# A nanobody against the plasmid maintenance system killer

The target was the plasmid maintenance system killer protein from Bacillota.

Target sequence: MKLWENVYNNINPVDTYTQHGYNLIMIKSFADKETEKVYNQIFSKKLPQNIQKIALRKLIMIDNAKSVEDLRVPPANHLEQLQGDRNGQYSIRINDQYRICFLVIGQCDFCDVEIVDYH

Starting nanobody, numbered sequentially: QVQLVESGGGLVQAGGSLKVSCAASGRYFDVYSMAWFRQAPGKEREFVSGITDDGSTYYADSVKGRFTISRDNTKNTVSLQMDSLKPEDTAVYYCAAGNLELYGDRLYMIILYWGQGTQVTVSS

Backbone model:
């Protein structure tokens, strides 16, 4: 999937496309039940209400990524590779406090996907 | 895992109006930003208008003031009302679903799904 980028004050079309006919099942596992609930549009009583729609939007981005590098856009994702206790994992931000953390296996298998409180 | 189907295209005289609509099937419509792009013969596909999940709207300078984007989350549709049409508006109009995000002074669009397109022809 090519990502389309358009600058608000400098509209510059780039190639973008939806892949048809591919079986793109990118998220292979969740690290906890609450993340899986959010992915399935089931309200989580354990996570703040105000982050669950944003988290779902980010989970859908992960589910549609062809590689971890796709997640560098939009820049607000702040894609980073984690260190310490989560060494080898990646994260993208939901907000200043919450992130989605995950392992990447191969090009596009996202595993142990988890909404994490980073405060 | 979303299918997008445009409708409402056709032939219209310059100065006239036309409404194109896009029906989405699948889950998560209320989470997506929606957009319209167009492609004229021999030209690259260009952004026309976008609307976020919370209803913020964006327009290319060439259509601002003439086109109005709207969405109906209960019917899973996005529409583009096109007024004061010009021959330069002649194109195939594509519905798109994905993410629209303003970061700094730039609008970022990640398109996940495209429709098949609907032809709009504006005659002199």

Every structure and effect described here was computed, and none has been checked by experiment.

## CDR1 and the far end of CDR3

The first design carried Ile111Phe, at a CDR3 position with no steady hold on the target. It was predicted to weaken binding. No reliable pose emerged, so the cause was unclear, and the starting nanobody remained the parent.

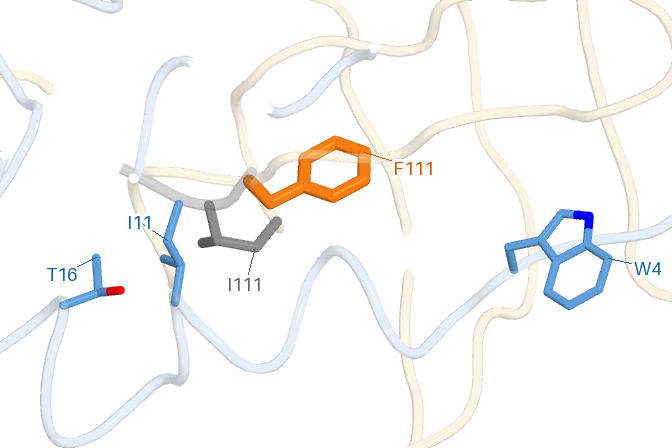
Ile111Phe near target Trp4, Ile11 and Thr16, with the old side chain gray, the new one orange and target residues blue. Dashes in these pictures mark polar contacts in a single prediction; the text goes by what most predictions agree on, which may be fewer bonds.

Next came Asp30Phe in CDR1 and Leu112Phe in CDR3. The backbone of Asp30 had hydrogen-bonded to the target's Lys53, while Leu112 lay against its Asn64. Predicted binding strengthened, and this design became the parent. In a shifted pose, Phe30 rested on Lys53 and Phe112 spanned the target's helical residues Ile60, Met61 and Asn64. Burying more of this hydrophobic surface probably helped, though neither mutation could be credited alone.

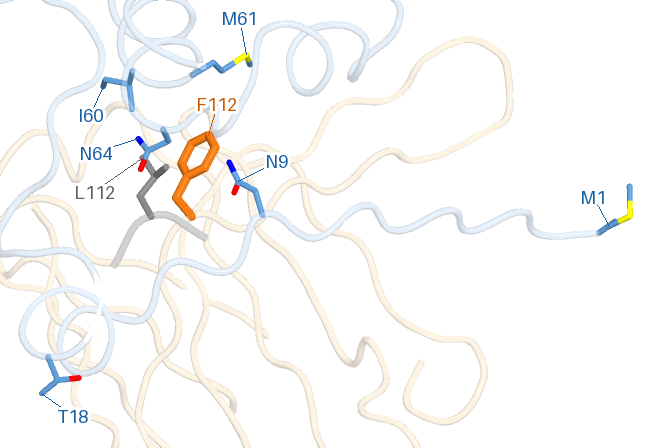
Leu112Phe with target Ile60, Met61 and Asn64.

## CDR3 between the target's prolines and N-terminus

Tyr103Arg and Arg106Thr replaced a ring lying on the target's Pro75 and Ala76 and an arginine salt-bridged to its Glu5. Together they were predicted to weaken binding sharply. Arg103 kept only Pro75, Thr106 met the target's Lys2, and the nanobody moved. Losing the ring, the salt bridge or both could have been responsible.

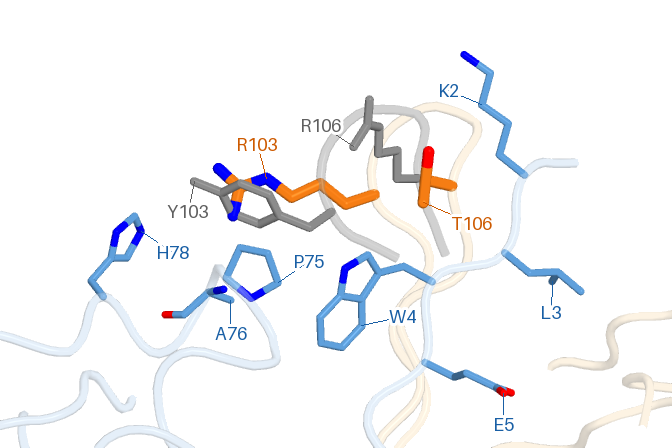
Tyr103Arg and Arg106Thr with target Lys2, Glu5, Pro75 and Ala76.

Arg106Asn altered the same salt-bridging residue, alongside Met109Tyr, where the methionine had made a backbone hydrogen bond with the target's Val7. This pair also weakened predicted binding. Asn106 touched the target's Lys2 and Trp4, while Tyr109 lay on Trp4 and Glu5 and bonded to the backbone of Asn6. These new N-terminal contacts apparently did not repay what was lost.

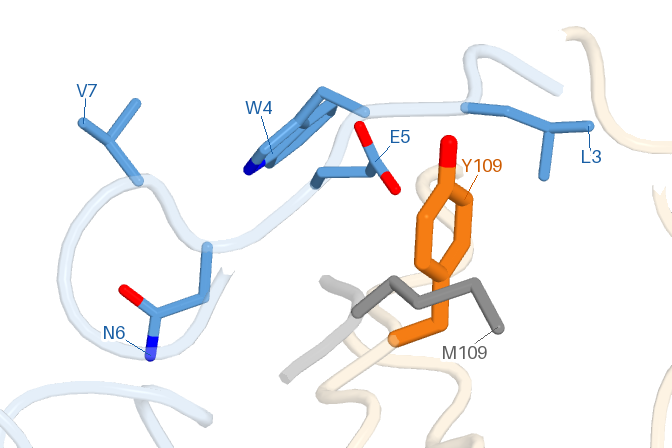
Met109Tyr with target Trp4, Glu5, Asn6 and Val7.

## Around the base of CDR3

Phe112Glu put an acid in place of the ring covering the target's Ile60, Met61 and Asn64. Binding was predicted to be far weaker, and the model found no dependable pose. A carboxylate is costly to bury against isoleucine and methionine, which likely explained the loss.

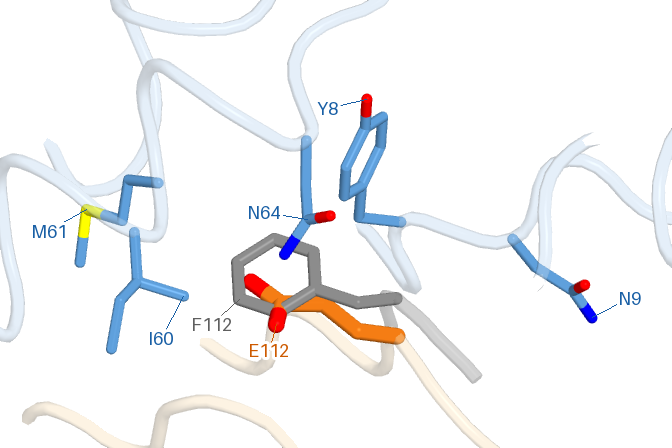
Phe112Glu with target Ile60, Met61 and Asn64.

The following design combined Tyr59Trp, at a CDR2 position without lasting contacts, with Tyr108Phe, whose tyrosine sat on the target's Val73 and Pro75. It was predicted to weaken binding. Trp59 reached the target's Glu5 and Asn6, Phe108 moved to its Asp15 and Tyr17, and the nanobody's Arg106 lost its salt bridge. Leaving the proline patch may have been the cost, but either mutation could have driven the move.

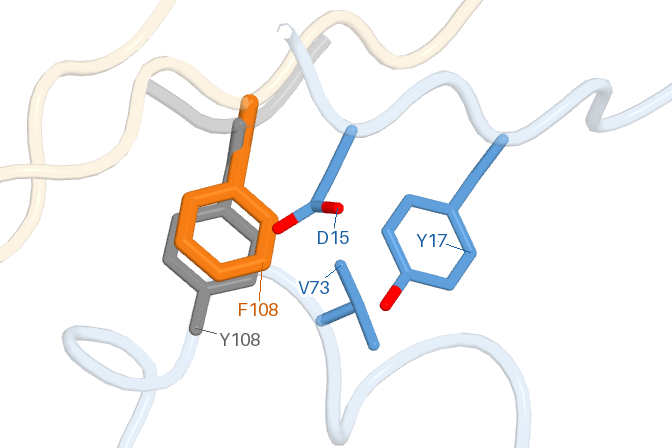
Tyr108Phe with target Asp15, Tyr17 and Val73, the old binder superposed on the new pose.

Met109Lys was then paired with Ile111Phe. In the parent, Met109 and Ile111 made backbone hydrogen bonds to the target's Val7 and Asn9, respectively, and Ile111 also touched its Tyr8. The pair was predicted to strengthen binding and was carried forward. Neither new residue held a steady contact, although the shifted pose brought the nanobody's Asn99 onto the target's Arg57. The contacts did not really explain the gain. Ile111Phe had done poorly alone in the starting nanobody, so either Lys109 or the changed background seemed to matter.

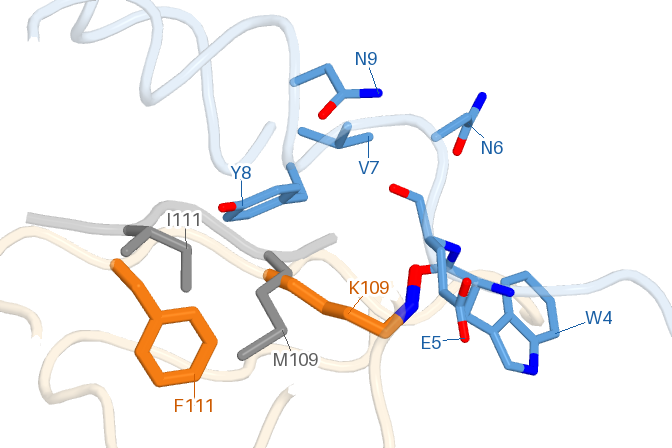
Met109Lys and Ile111Phe near target Val7, Tyr8 and Asn9.

## Side chains on and around the helical face

Tyr108Gly removed the side chain resting on the target's Val73 and Pro75. Predicted binding fell steeply. Gly108 only grazed the target's Trp4, and the nanobody's Asn99 and Tyr103 lost their contacts with Met61 and Ala76, respectively. The tyrosine probably both covered the proline patch and steadied CDR3, which glycine would leave more flexible.

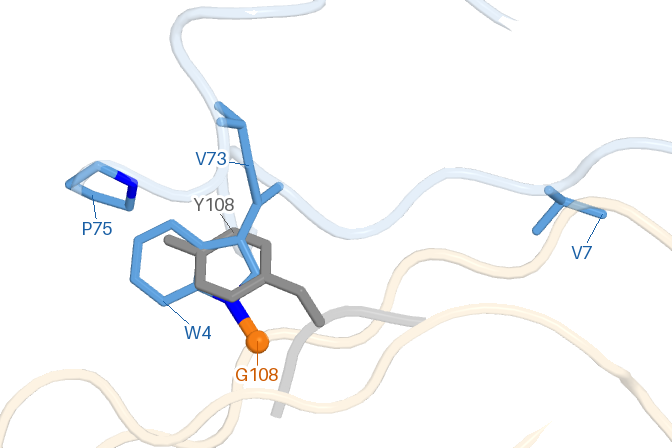
Tyr108Gly with target Trp4, Val73 and Pro75.

Phe30Asp and Phe112Thr replaced two rings, the first against the target's Lys53 and Leu56, the second against its Met61 and Asn64. The design was predicted to bind much more weakly and had no trustworthy pose. Both mutations withdrew hydrophobic surface from the same helical face, a plausible cause that could not be divided between them.

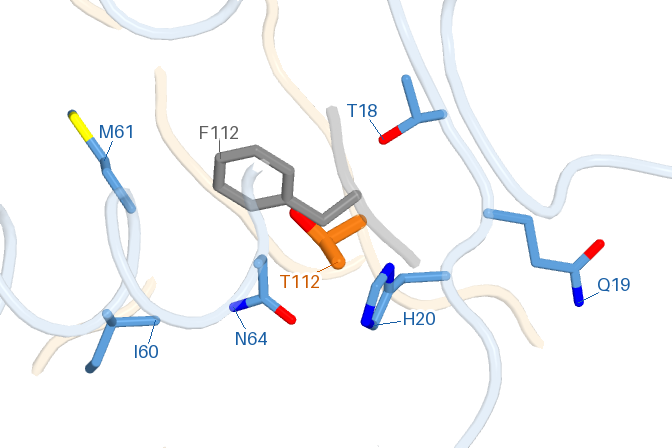
Phe112Thr with target Ile60, Met61 and Asn64.

Asp105Val changed a CDR3 residue that made no persistent target contact. The mutation was predicted to weaken binding. Val105 found no partner either, though the pose shifted. The contacts offered no explanation, but an exposed loop position may simply have suited aspartate better.

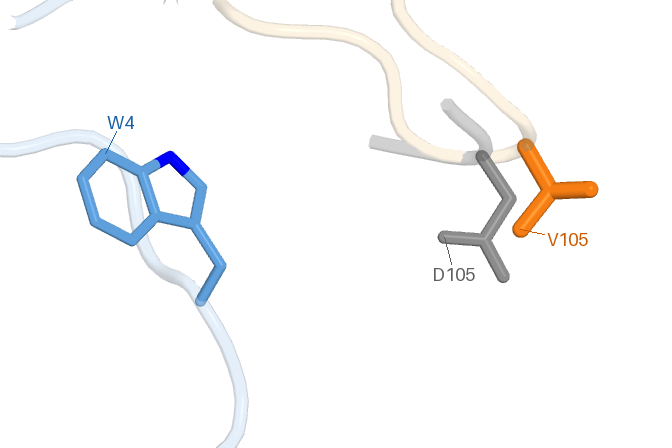
Asp105Val near target Trp4.

Asp53Gly removed the CDR2 acid that formed salt bridges with the target's Lys53 and Arg57, while Phe112Thr again replaced the ring on its Met61 and Asn64. A large loss of binding was predicted, with no reliable pose. All three designs with a polar residue at 112 had now behaved this way, casting suspicion on threonine without clearing glycine.

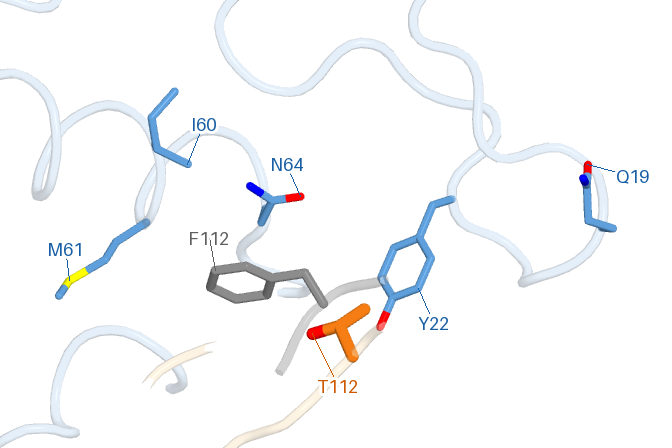
Phe112Thr with target Ile60, Met61 and Asn64.

## The surroundings of target Arg57

Asp53Asn neutralized the same acid, accompanied by Tyr32Leu at a CDR1 residue touching the target's Ile60. Predicted binding was essentially unchanged, and the parent was kept. Leu32 still met Ile60, whereas Asn53 only brushed the target's Lys53 and Arg57. The salt bridges therefore looked dispensable, unless the leucine or the altered pose had compensated.

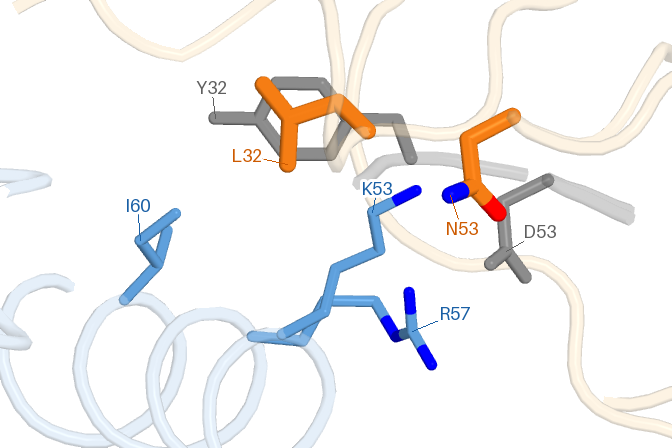
Asp53Asn and Tyr32Leu with target Lys53, Arg57 and Ile60.

Asn99Phe replaced a small polar CDR3 side chain lying against the target's Arg57 and Met61. This single mutation was predicted to strengthen binding, giving a new parent. Phe99 kept both contacts and added the target's Ile60, while the nanobody's Glu101 gained a salt bridge to Arg57. The ring probably suited the nonpolar surface formed by isoleucine, methionine and the aliphatic stem of arginine.

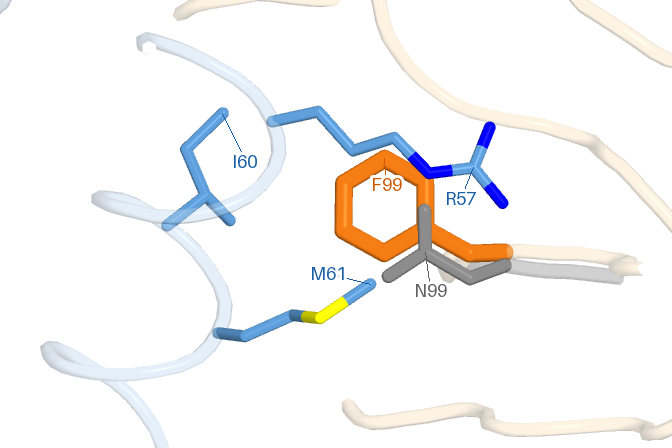
Asn99Phe with target Arg57, Ile60 and Met61.

Glu101Arg reversed the charge of the residue that paired with the target's Arg57 and touched its Pro74. Weaker binding was predicted. Arg101 still reached Pro74 but brought its positive charge close to Arg57, so repulsion had likely replaced attraction.

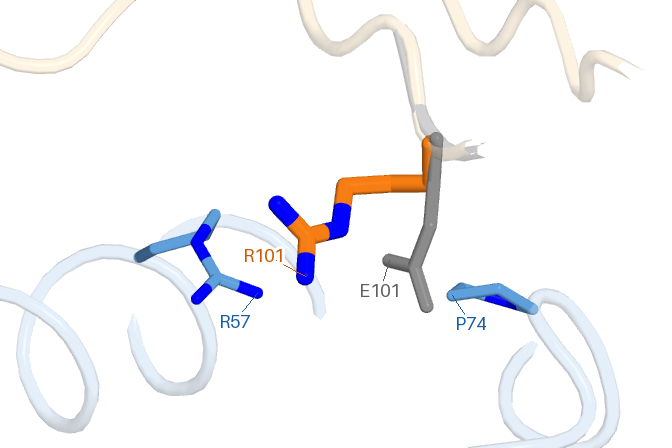
Glu101Arg with target Arg57 and Pro74, the old binder superposed on the new pose.

## CDR2 and CDR1

Tyr59Leu revisited a CDR2 position that had no steady partner. It made no appreciable difference to predicted binding and was not retained. Leu59 also stayed clear of the target, consistent with a position outside the interface.

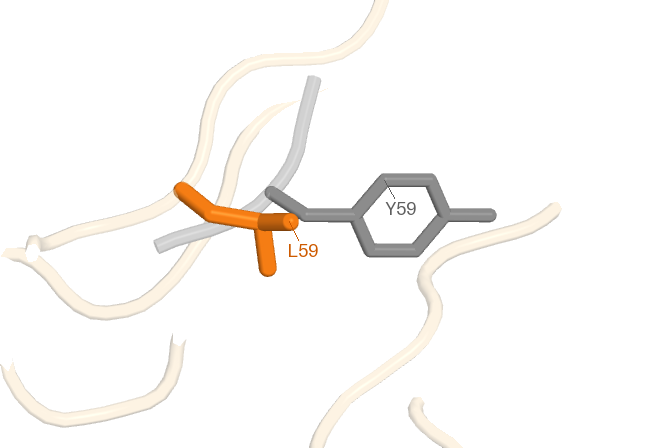
Tyr59Leu, with no target residue close enough to be drawn.

Tyr28Asn shortened a CDR1 residue that hydrogen-bonded to the backbone of the target's Tyr39 and touched its Gln41, Leu56 and Ile60. Binding was predicted to stay about the same, so the parent stood. Asn28 hydrogen-bonded to Gln41 and still touched Ile60, perhaps making up for the missing ring. The salt bridge from the nanobody's Glu101 also disappeared, suggesting that it was not essential.

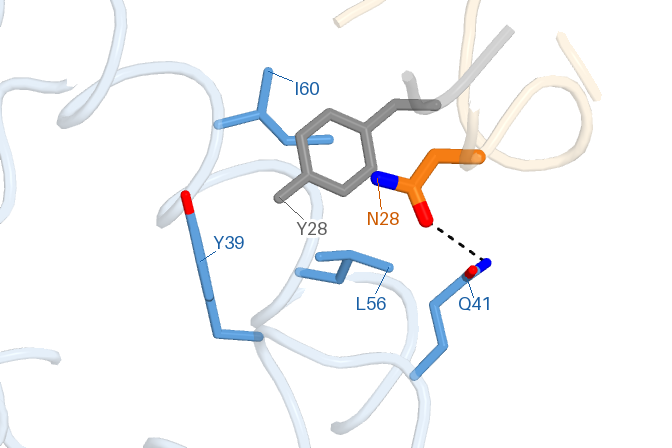
Tyr28Asn with target Tyr39, Gln41, Leu56 and Ile60.

## Along CDR3

Ile110Asp and Tyr113Met changed an isoleucine on the target's Val73 and Pro74 and a tyrosine hydrogen-bonded to its Asn64. They were predicted to weaken binding. Neither replacement kept a steady contact, and the nanobody's Phe112 slipped off the target's Met61. Aspartate is a poor match for valine and proline, and methionine lacks the tyrosine's hydroxyl, so both may have contributed.

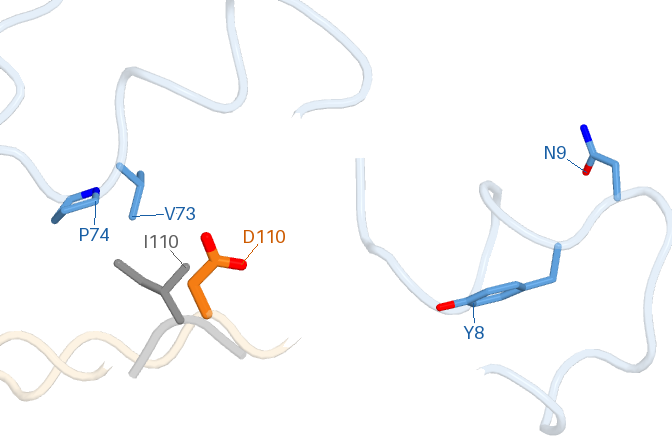
Ile110Asp with target Val73 and Pro74.

Leu100Ser and Leu107Val shortened two leucines, the first just grazing the target's Arg57 and the second without a stable contact. Predicted binding weakened. Ser100 had no steady partner, and Val107 only brushed the target's Leu3 and Trp4. The nanobody's Glu101 switched from Arg57 to the target's Lys58, and its Tyr108 lost contact with Val73. One or both leucines may have helped to shape the loop.

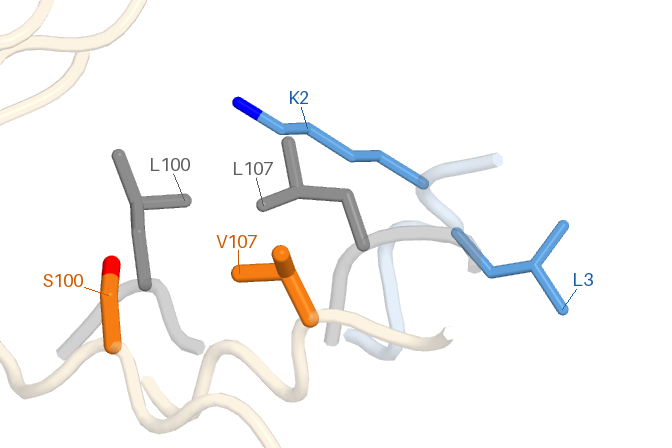
Leu107Val and Leu100Ser, with target Lys2 and Leu3 drawn and the old binder superposed on the new pose.

## What the target wants from a binder

The best design carried Asp30Phe, Asn99Phe, Met109Lys, Ile111Phe and Leu112Phe. It was predicted to bind far more strongly than the starting nanobody, with a confidently modelled interface.

Final sequence: QVQLVESGGGLVQAGGSLKVSCAASGRYFFVYSMAWFRQAPGKEREFVSGITDDGSTYYADSVKGRFTISRDNTKNTVSLQMDSLKPEDTAVYYCAAGFLELYGDRLYKIFFYWGQGTQVTVSS

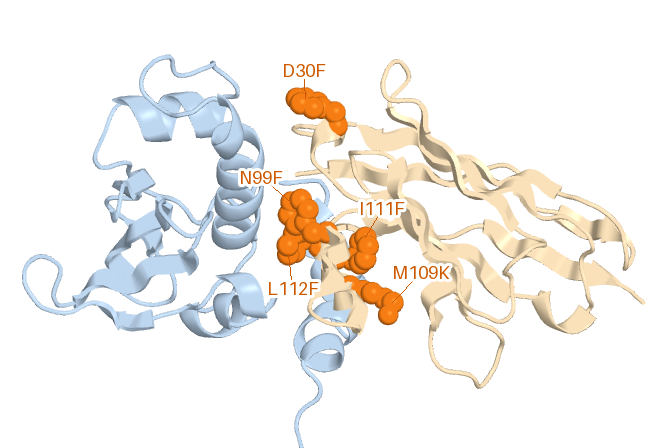
The whole final complex, with the target pale blue, the binder pale orange and the side chains that differ from the start as orange spheres.

Above all, the predictions favored hydrophobic cover on the target's helical face around Arg57, Ile60, Met61 and Asn64. Phenylalanines at nanobody positions 99 and 112 supplied it, flanked by Val31 and Tyr32 and by the hydrogen bond from Tyr113 to Asn64. A second patch, the target's Val73 to Ala76, was best covered by the nanobody's Tyr103, Tyr108 and Ile110, with the clearest evidence for keeping a large side chain at 108. Phe30, Lys109 and Phe111 arrived in paired mutations and made no steady contacts in the final model, so their individual value remained uncertain.

Near the target's Arg57, the predictions favored glutamate over arginine at nanobody position 101, although no particular salt bridge appeared indispensable. Asn28, Leu59 and the pair of Leu32 and Asn53 were tolerated. They argued against polar residues at 112, glycine at 108 and trading either patch for contacts near the target's N-terminus. Even CDR3 residues that hardly touched the target, such as Asp105, could not be assumed free to change.